The target is an antibiotic biosynthesis monooxygenase from a Hydrogenedentes bacterium.

Target sequence: MISVIAKIPLQEGKADEFTEAFKEVAKGVATEEGNFLYSLNFSKKEPDLAVIMERYQDKEALGVHSESDHYKAFGPRIKDLVAGPPEVVIMKEIIVA

Starting antibody Fv, numbered sequentially along each chain: VH: QVQLQQPGTELVKPGASVKLSCKASGYNFTYYSFHWVKQRPGQGLEWIGHIRLILDLTNYNEKFKRMATLTVDKSSSTAYMQLSSLTSEDSAVYYCARDYPFLTYGMDYWGQGTSVTVSS VL: EIQMTQTTSSLSASLGDRVTISCRASQDISKSLNWYQQKPDGTVKLLIYYASYLQSGVPSRFSGSGSGTDYSLTISNLEQEDIATYFCQQDKGRPYTFGGGTKLEIK

This is the structural model for those sequences.
Amino acid sequence: MISVIAKIPLQEGKADEFTEAFKEVAKGVATEEGNFLYSLNFSKKEPDLAVIMERYQDKEALGVHSESDHYKAFGPRIKDLVAGPPEVVIMKEIIVA
Amino acid sequence: QVQLQQPGTELVKPGASVKLSCKASGYNFTYYSFHWVKQRPGQGLEWIGHIRLILDLTNYNEKFKRMATLTVDKSSSTAYMQLSSLTSEDSAVYYCARDYPFLTYGMDYWGQGTSVTVSS
Amino acid sequence: EIQMTQTTSSLSASLGDRVTISCRASQDISKSLNWYQQKPDGTVKLLIYYASYLQSGVPSRFSGSGSGTDYSLTISNLEQEDIATYFCQQDKGRPYTFGGGTKLEIK
């Protein structure tokens, strides 16, 4: 199992619009057999930094996600909402409670 | 400014191998995928495969799987493709291109191509 | 594998014209289609991604449309610099595949 954190800097005031786009991609992600978590998060300290927390069976499942129709539709929809490239960290799950 | 630098020409003998380079600059190398694309003279484009650096995955077009090997050197920001057991059918221009799967889809920047000539 | 067909291999038009280049997929590709321009010197540039989204830095006279199996690239107000070969490409499924190209010439 692997975990992913994607940090996506947004243009000021775009969090609600980004959230609407995320709701649609999340519907598609729910159909992925190899995905086990897909959540959108904002902290109080960084209200314009979207953090997506993800869990996948393996790197192949993550590959399937990134090539899916719903994910391909997501990128263009958020193009004018982001302030810079995502920062993505892929991690091996060691212990899960 | 984004650059993907490829050597202009490579001359190889039939049956030999060649290692083609694609030197990247002007952006964060490790966040992008690298594709390799073949174009024979006067012909269309064929996708060879890609290395997805952020996912640590490599995928090949089955047509090229037995002759092409894709690697990267992160320290020099260089992508490589080794082509082995070359024949005259492998004479072509070989492009590298990048793709940023988290913002846009498509190969948004291409190298100038390397012209490989296989001559007996 | 998914085959991409551009039935028009060569197209001749006048400056200022509106031209449309067609591309057909052998199966539904759900708008997973990109358009590339290859200049005579071999330089390749992304124009359109996901069927209809304009790549940054590409003139707005370029537009894309389509869904399912049928897609098109439209160039309005044709300019001299638009002399090139235009390729569609699907990234719905591996191996990714290109159309045969449509060479655009100015008459």

All structures and outcomes were computed, not measured, with each effect resting on a prediction of the interface.

Heavy Y100F + light K92R + light Y96A left predicted affinity about unchanged. Phe100 still lay against target Pro86, and Arg92 preserved the salt bridge to target Asp69. The tyrosines' hydrogen bonds, to the target's Pro86 backbone and Glu67, disappeared and seemed dispensable.

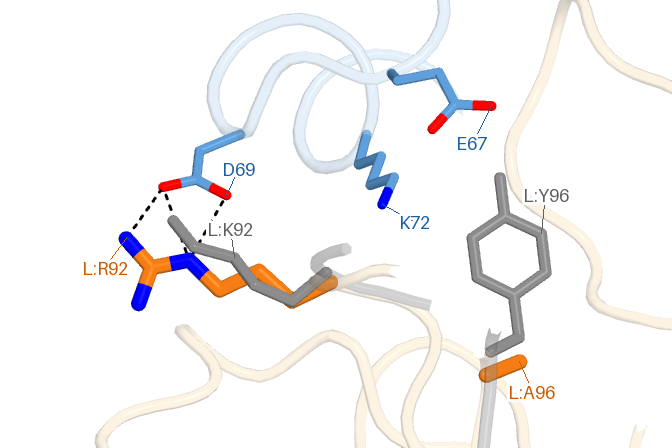
Light K92R and Y96A near target Glu67, Asp69 and Lys72, with old side chains gray, new ones orange and target residues blue. Here and below, any dashes link polar atoms that lie close in one sampled model; only those that persist from model to model count as bonds in the text.

Heavy Y100F + light Y49F + light Y50L + light D91Q scored far below the starting design. Light Tyr49 had hydrogen-bonded to target Lys79, Tyr50 had covered the target's helical Lys72, Ala73 and Pro76, and Asp91 had paired with Lys72. The complex could not be modelled reliably, but the earlier tolerance of Y100F cast suspicion on the light-chain substitutions.

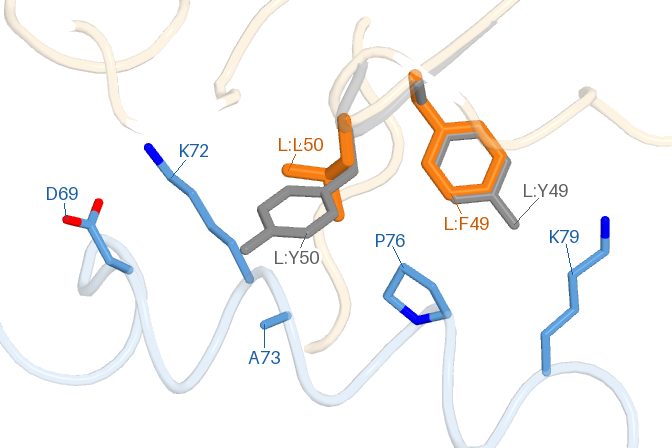
Light Y50L and Y49F beside target Lys72, Ala73, Pro76 and Lys79.

With heavy L57V + heavy F102T + light D91S + light Y96W, computed binding went down sharply. The original residues had met target Lys59, Val88, Lys72 and Glu67, respectively. No dependable binding geometry emerged, although small, polar threonine plausibly made a poor substitute for phenylalanine against Val88.

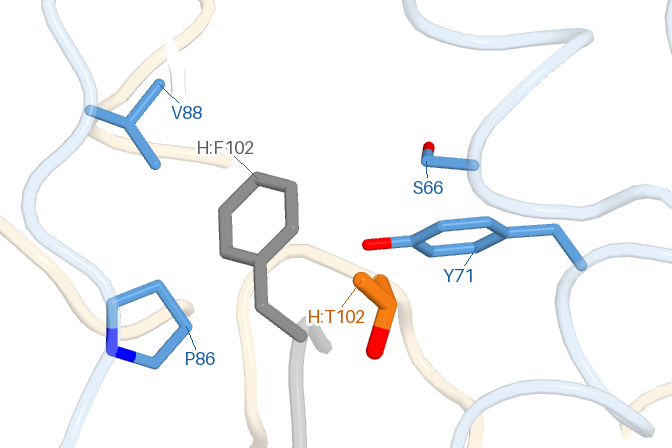
Heavy F102T laid onto the earlier design's pose, near target Tyr71, Pro86 and Val88.

Heavy F102L + heavy L103F gave a better predicted binder and became the best design so far. In CDR-H3, Leu102 kept the contact with target Val88, added Pro86 and hydrogen-bonded to Tyr71 through its backbone. Leu103 had only grazed target Gly75, whereas Phe103 settled among Ile8, Gly75, Ile78 and Pro86. Moving the ring along the loop apparently filled this hydrophobic patch more fully.

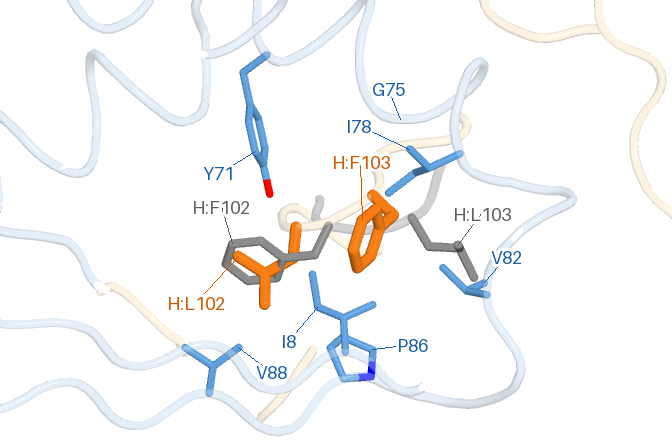
Heavy L103F and F102L among target Ile8, Tyr71, Gly75, Ile78, Pro86 and Val88.

Predicted affinity decreased steeply with heavy Y31D + heavy L102R + light Y50R. Charges replaced side chains that had rested on target Glu87, the hydrophobic patch and the helix around Pro76, respectively. The antibody's placement became uncertain; burying a charge in the patch was one possible cause.

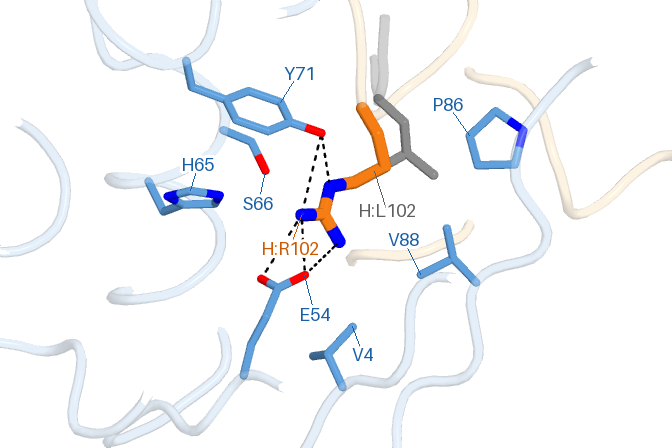
Heavy L102R near target Glu54, Tyr71, Pro86 and Val88.

Heavy L102N + light S30E was also a much poorer predicted binder, without a trustworthy modelled arrangement. Asparagine offered a polar amide where leucine had met target Pro86 and Val88. Light Ser30 had lain at the edge of target Asp69, so glutamate there may have added repulsion.

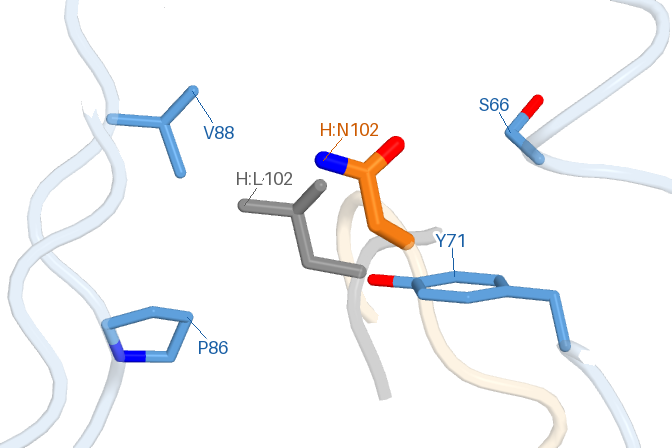
Heavy L102N near target Tyr71, Pro86 and Val88.

Heavy R52S + heavy L57S + light S32Q + light Y96W scored level with the best design so far. The heavy serines gave up Arg52's bonds to target Ser66 and Glu67 and Leu57's contact with Lys59, while Trp96 found no steady partner. Light Gln32 gained hydrogen bonds to target Asp69 and Lys72, which may have offset those losses.

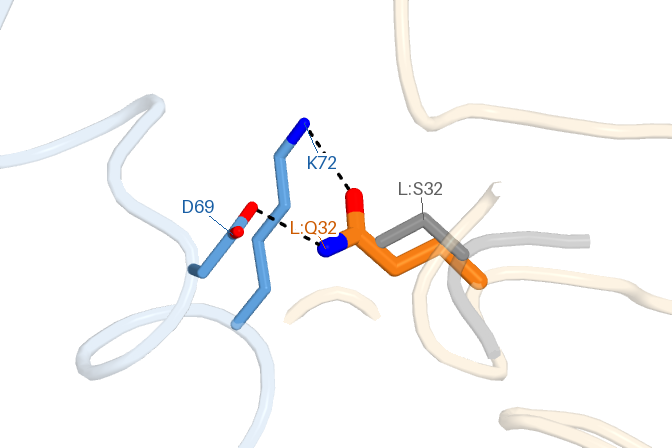
Light S32Q beside target Asp69 and Lys72.

Heavy Y100R + light Y53W was expected to reduce affinity. Light Trp53 touched target Pro76 just as tyrosine had, but heavy Arg100 lost contact with Pro86. Since phenylalanine had been tolerated at heavy 100, a ring against that proline seemed useful.

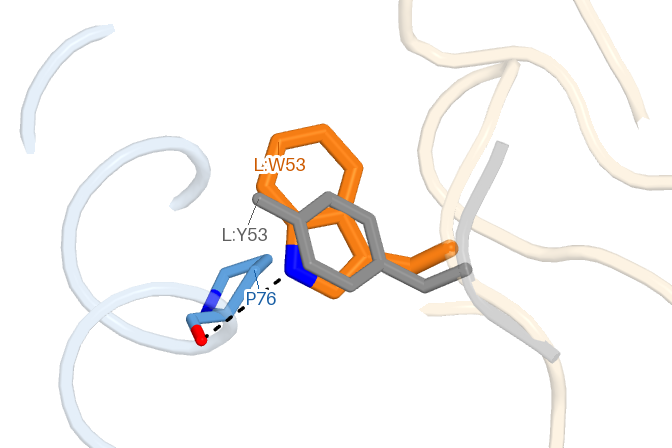
Light Y53W beside target Pro76.

Computed binding went down markedly for heavy Y105E + light D91Q + light Y96S. Heavy Glu105 formed a salt bridge with target Lys79, but light Gln91 lost one with Lys72, keeping only its backbone hydrogen bond. Light Ser96 relinquished a marginal contact with target Glu67. The new ion pair apparently could not repay the loss of the heavy-chain ring, the old pair, or both.

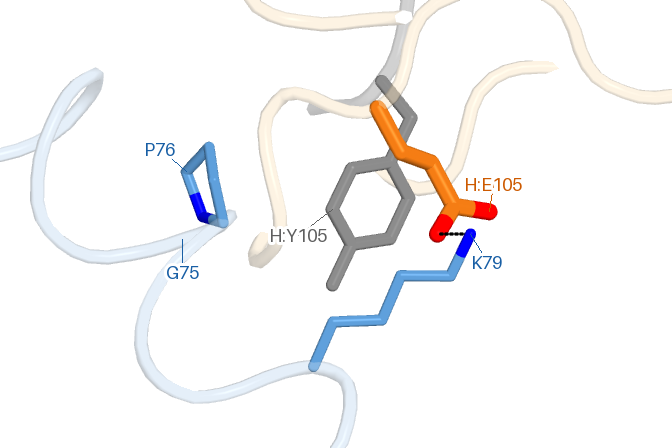
Heavy Y105E near target Gly75, Pro76 and Lys79.

Heavy R52K + heavy F103L + light L54P scored below the best design so far. Lys52 preserved arginine's bonds to target Ser66 and Glu67. Leu103, however, retained Gly75 while losing Ile8, Ile78 and Pro86 on the target, again suggesting that the patch favored the larger ring. Light Pro54 also lost a backbone hydrogen bond to target Lys79, which may have contributed.

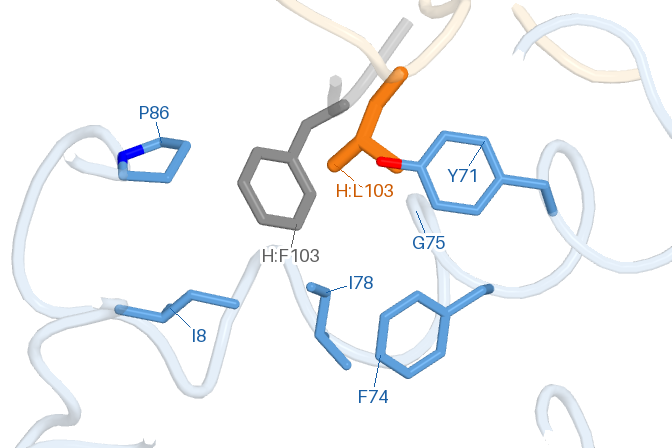
Heavy F103L near target Ile8, Gly75, Ile78 and Pro86.

Predicted affinity increased with heavy Y31Q + heavy I54L + light S32E + light A51T, and all were carried forward. Heavy Gln31 traded contact with target Glu87 for a hydrogen bond to the Val88 backbone, and Leu54 extended along that strand from Val88 to Ile90. Light Glu32 turned a faint contact with target Lys72 into a salt bridge, despite the like charge of nearby Asp69. Light Thr51 stayed clear of the target, and the credit among these changes remained unresolved.

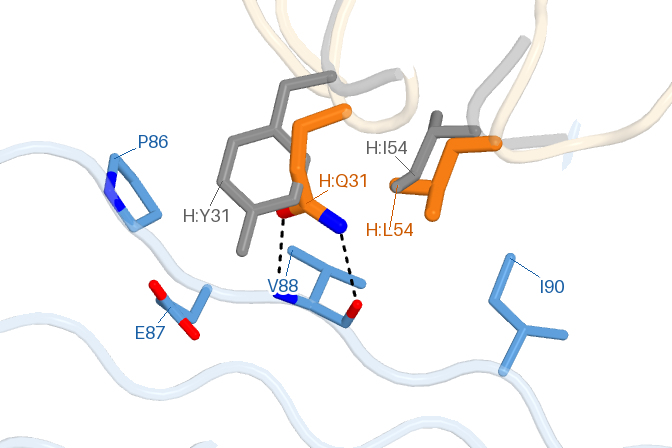
Heavy Y31Q and I54L along target Glu87, Val88 and Ile90.

Heavy L57T + light Q55E + light D91S scored above that design and replaced it. Light Glu55 converted a hydrogen bond with target Lys79 into a salt bridge, while heavy Thr57 shed only glancing contacts. Light Ser91 kept the backbone hydrogen bond to target Lys72. Asp91's salt bridge had already lapsed when Glu32 paired with that lysine, perhaps explaining why serine, earlier part of a poor combination, was now accommodated.

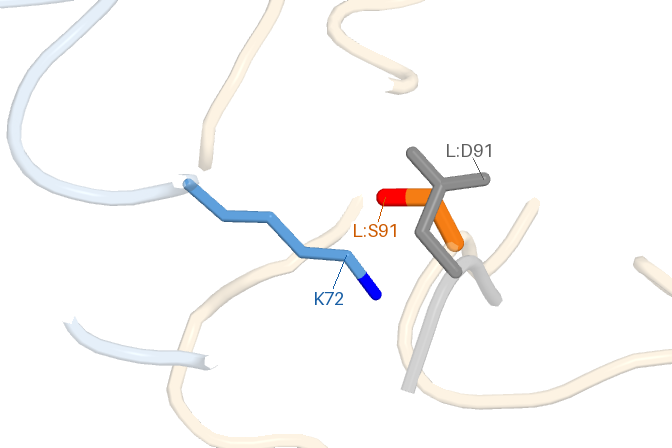
Light D91S beside target Lys72.

Heavy R52P + heavy D99T + heavy T104S was expected to enhance affinity and became the best design so far. None of the new residues touched the target steadily, and Arg52's bonds to target Ser66 and Glu67 were gone, so direct contacts did not explain the gain. The loops may have settled differently, since heavy Leu102 gained contact with target Ile8 and Pro86, and Phe103 with Lys79.

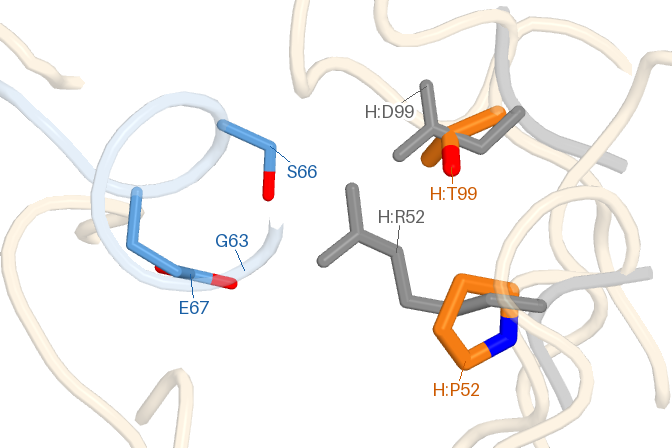
Heavy R52P and D99T, shown with target Gly63, Ser66 and Glu67.

Light Y49E + light Y50W + light Y53D made a far poorer predicted binder. Trp50 preserved tyrosine's contacts, and Glu49 formed a salt bridge with target Lys79. Yet Glu49 left target Pro76, Asp53 scarcely reached it, and heavy Tyr105 lost its hold on target Ser66, Tyr71 and Lys72. Aromatic cover of this helix appeared more valuable than extra charge.

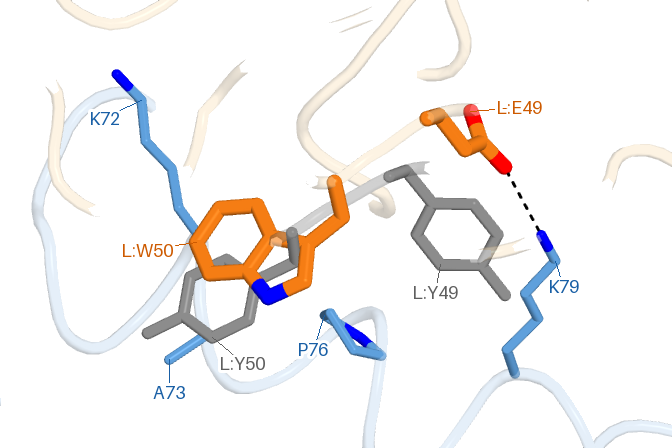
Light Y50W and Y49E near target Lys72, Ala73, Pro76 and Lys79.

Heavy L102F + light R94N sent computed binding down substantially. Phe102 met target Ser66, Tyr71 and Val88 instead of Ile8 and Pro86, while neighboring Phe103 moved away from target Lys79, Val82 and Pro86. Adjacent rings may have crowded the patch, but light Asn94 also forfeited arginine's salt bridge to target Glu67.

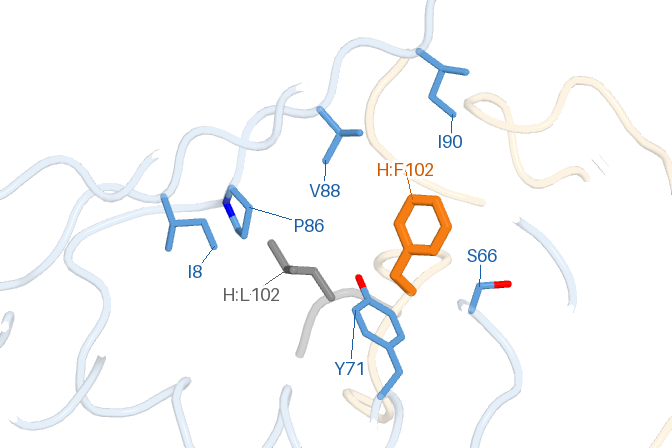
Heavy L102F among target Ile8, Ser66, Tyr71, Pro86 and Val88.

For heavy L102E + light Y50M + light S91G + light R94K, predicted affinity decreased greatly. Light Gly91 and Lys94 preserved the bonds to target Lys72 and Glu67, but Met50 kept Pro76 while losing Lys72 and Ala73. Heavy Glu102 hydrogen-bonded to target Tyr71, yet left Ile8 and Pro86 and approached target Glu54. Repulsion and lost nonpolar contact probably outweighed the new bonding.

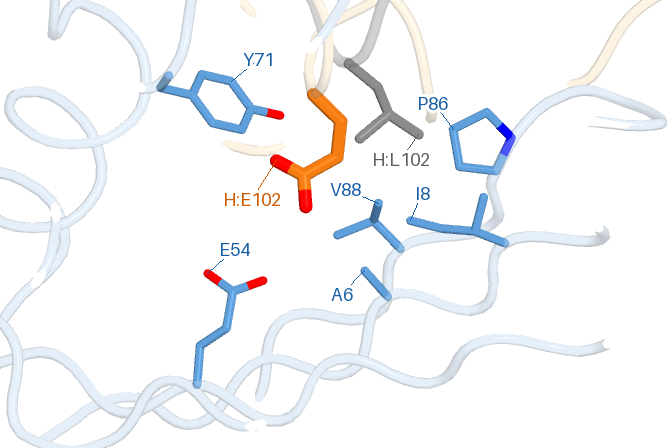
Heavy L102E near target Ile8, Glu54, Tyr71, Pro86 and Val88.

The best design overall was the one completed by heavy R52P + heavy D99T + heavy T104S. It was a far better predicted binder than the start, with a confidently modelled interface.

Final sequence: VH: QVQLQQPGTELVKPGASVKLSCKASGYNFTQYSFHWVKQRPGQGLEWIGHIPLLLDTTNYNEKFKRMATLTVDKSSSTAYMQLSSLTSEDSAVYYCARTYPLFSYGMDYWGQGTSVTVSS VL: EIQMTQTTSSLSASLGDRVTISCRASQDISKELNWYQQKPDGTVKLLIYYTSYLESGVPSRFSGSGSGTDYSLTISNLEQEDIATYFCQQSKGRPYTFGGGTKLEIK

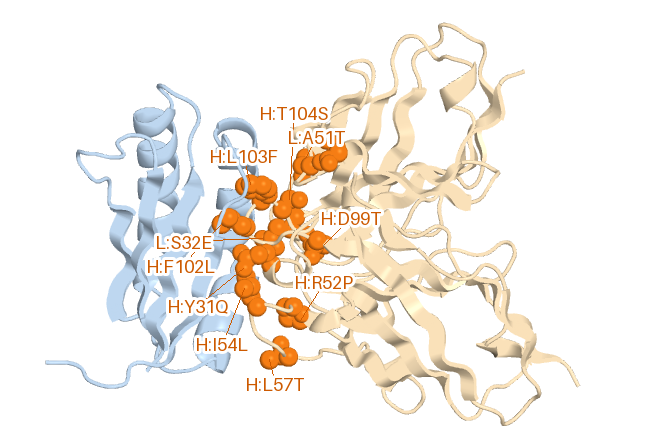
The whole final complex, with the target pale blue, the binder pale orange and side chains that differ from the start as orange spheres.

For this target, the predictions favored nonpolar side chains on the patch around Ile8, Val82, Pro86 and Val88: an aromatic ring at heavy 100, leucine at 102 and phenylalanine at 103. Heavy Gln31 and Leu54 suited the target strand at Val88. The target helix from Tyr71 to Lys79 was best covered by tyrosines at heavy 105 and light 49, 50 and 53. Around these, the favored design matched charges, with light Glu32 and Glu55 facing target Lys72 and Lys79, and light Lys92 and Arg94 facing target Asp69 and Glu67. Heavy 52 and 57 and light 96 tolerated considerable change.

The predictions disfavored polar or charged residues at heavy 102, replacement of light Tyr50, and trading tyrosines on the helix for acids, even when a salt bridge resulted. Because substitutions always came in groups, these preferences remained inferences.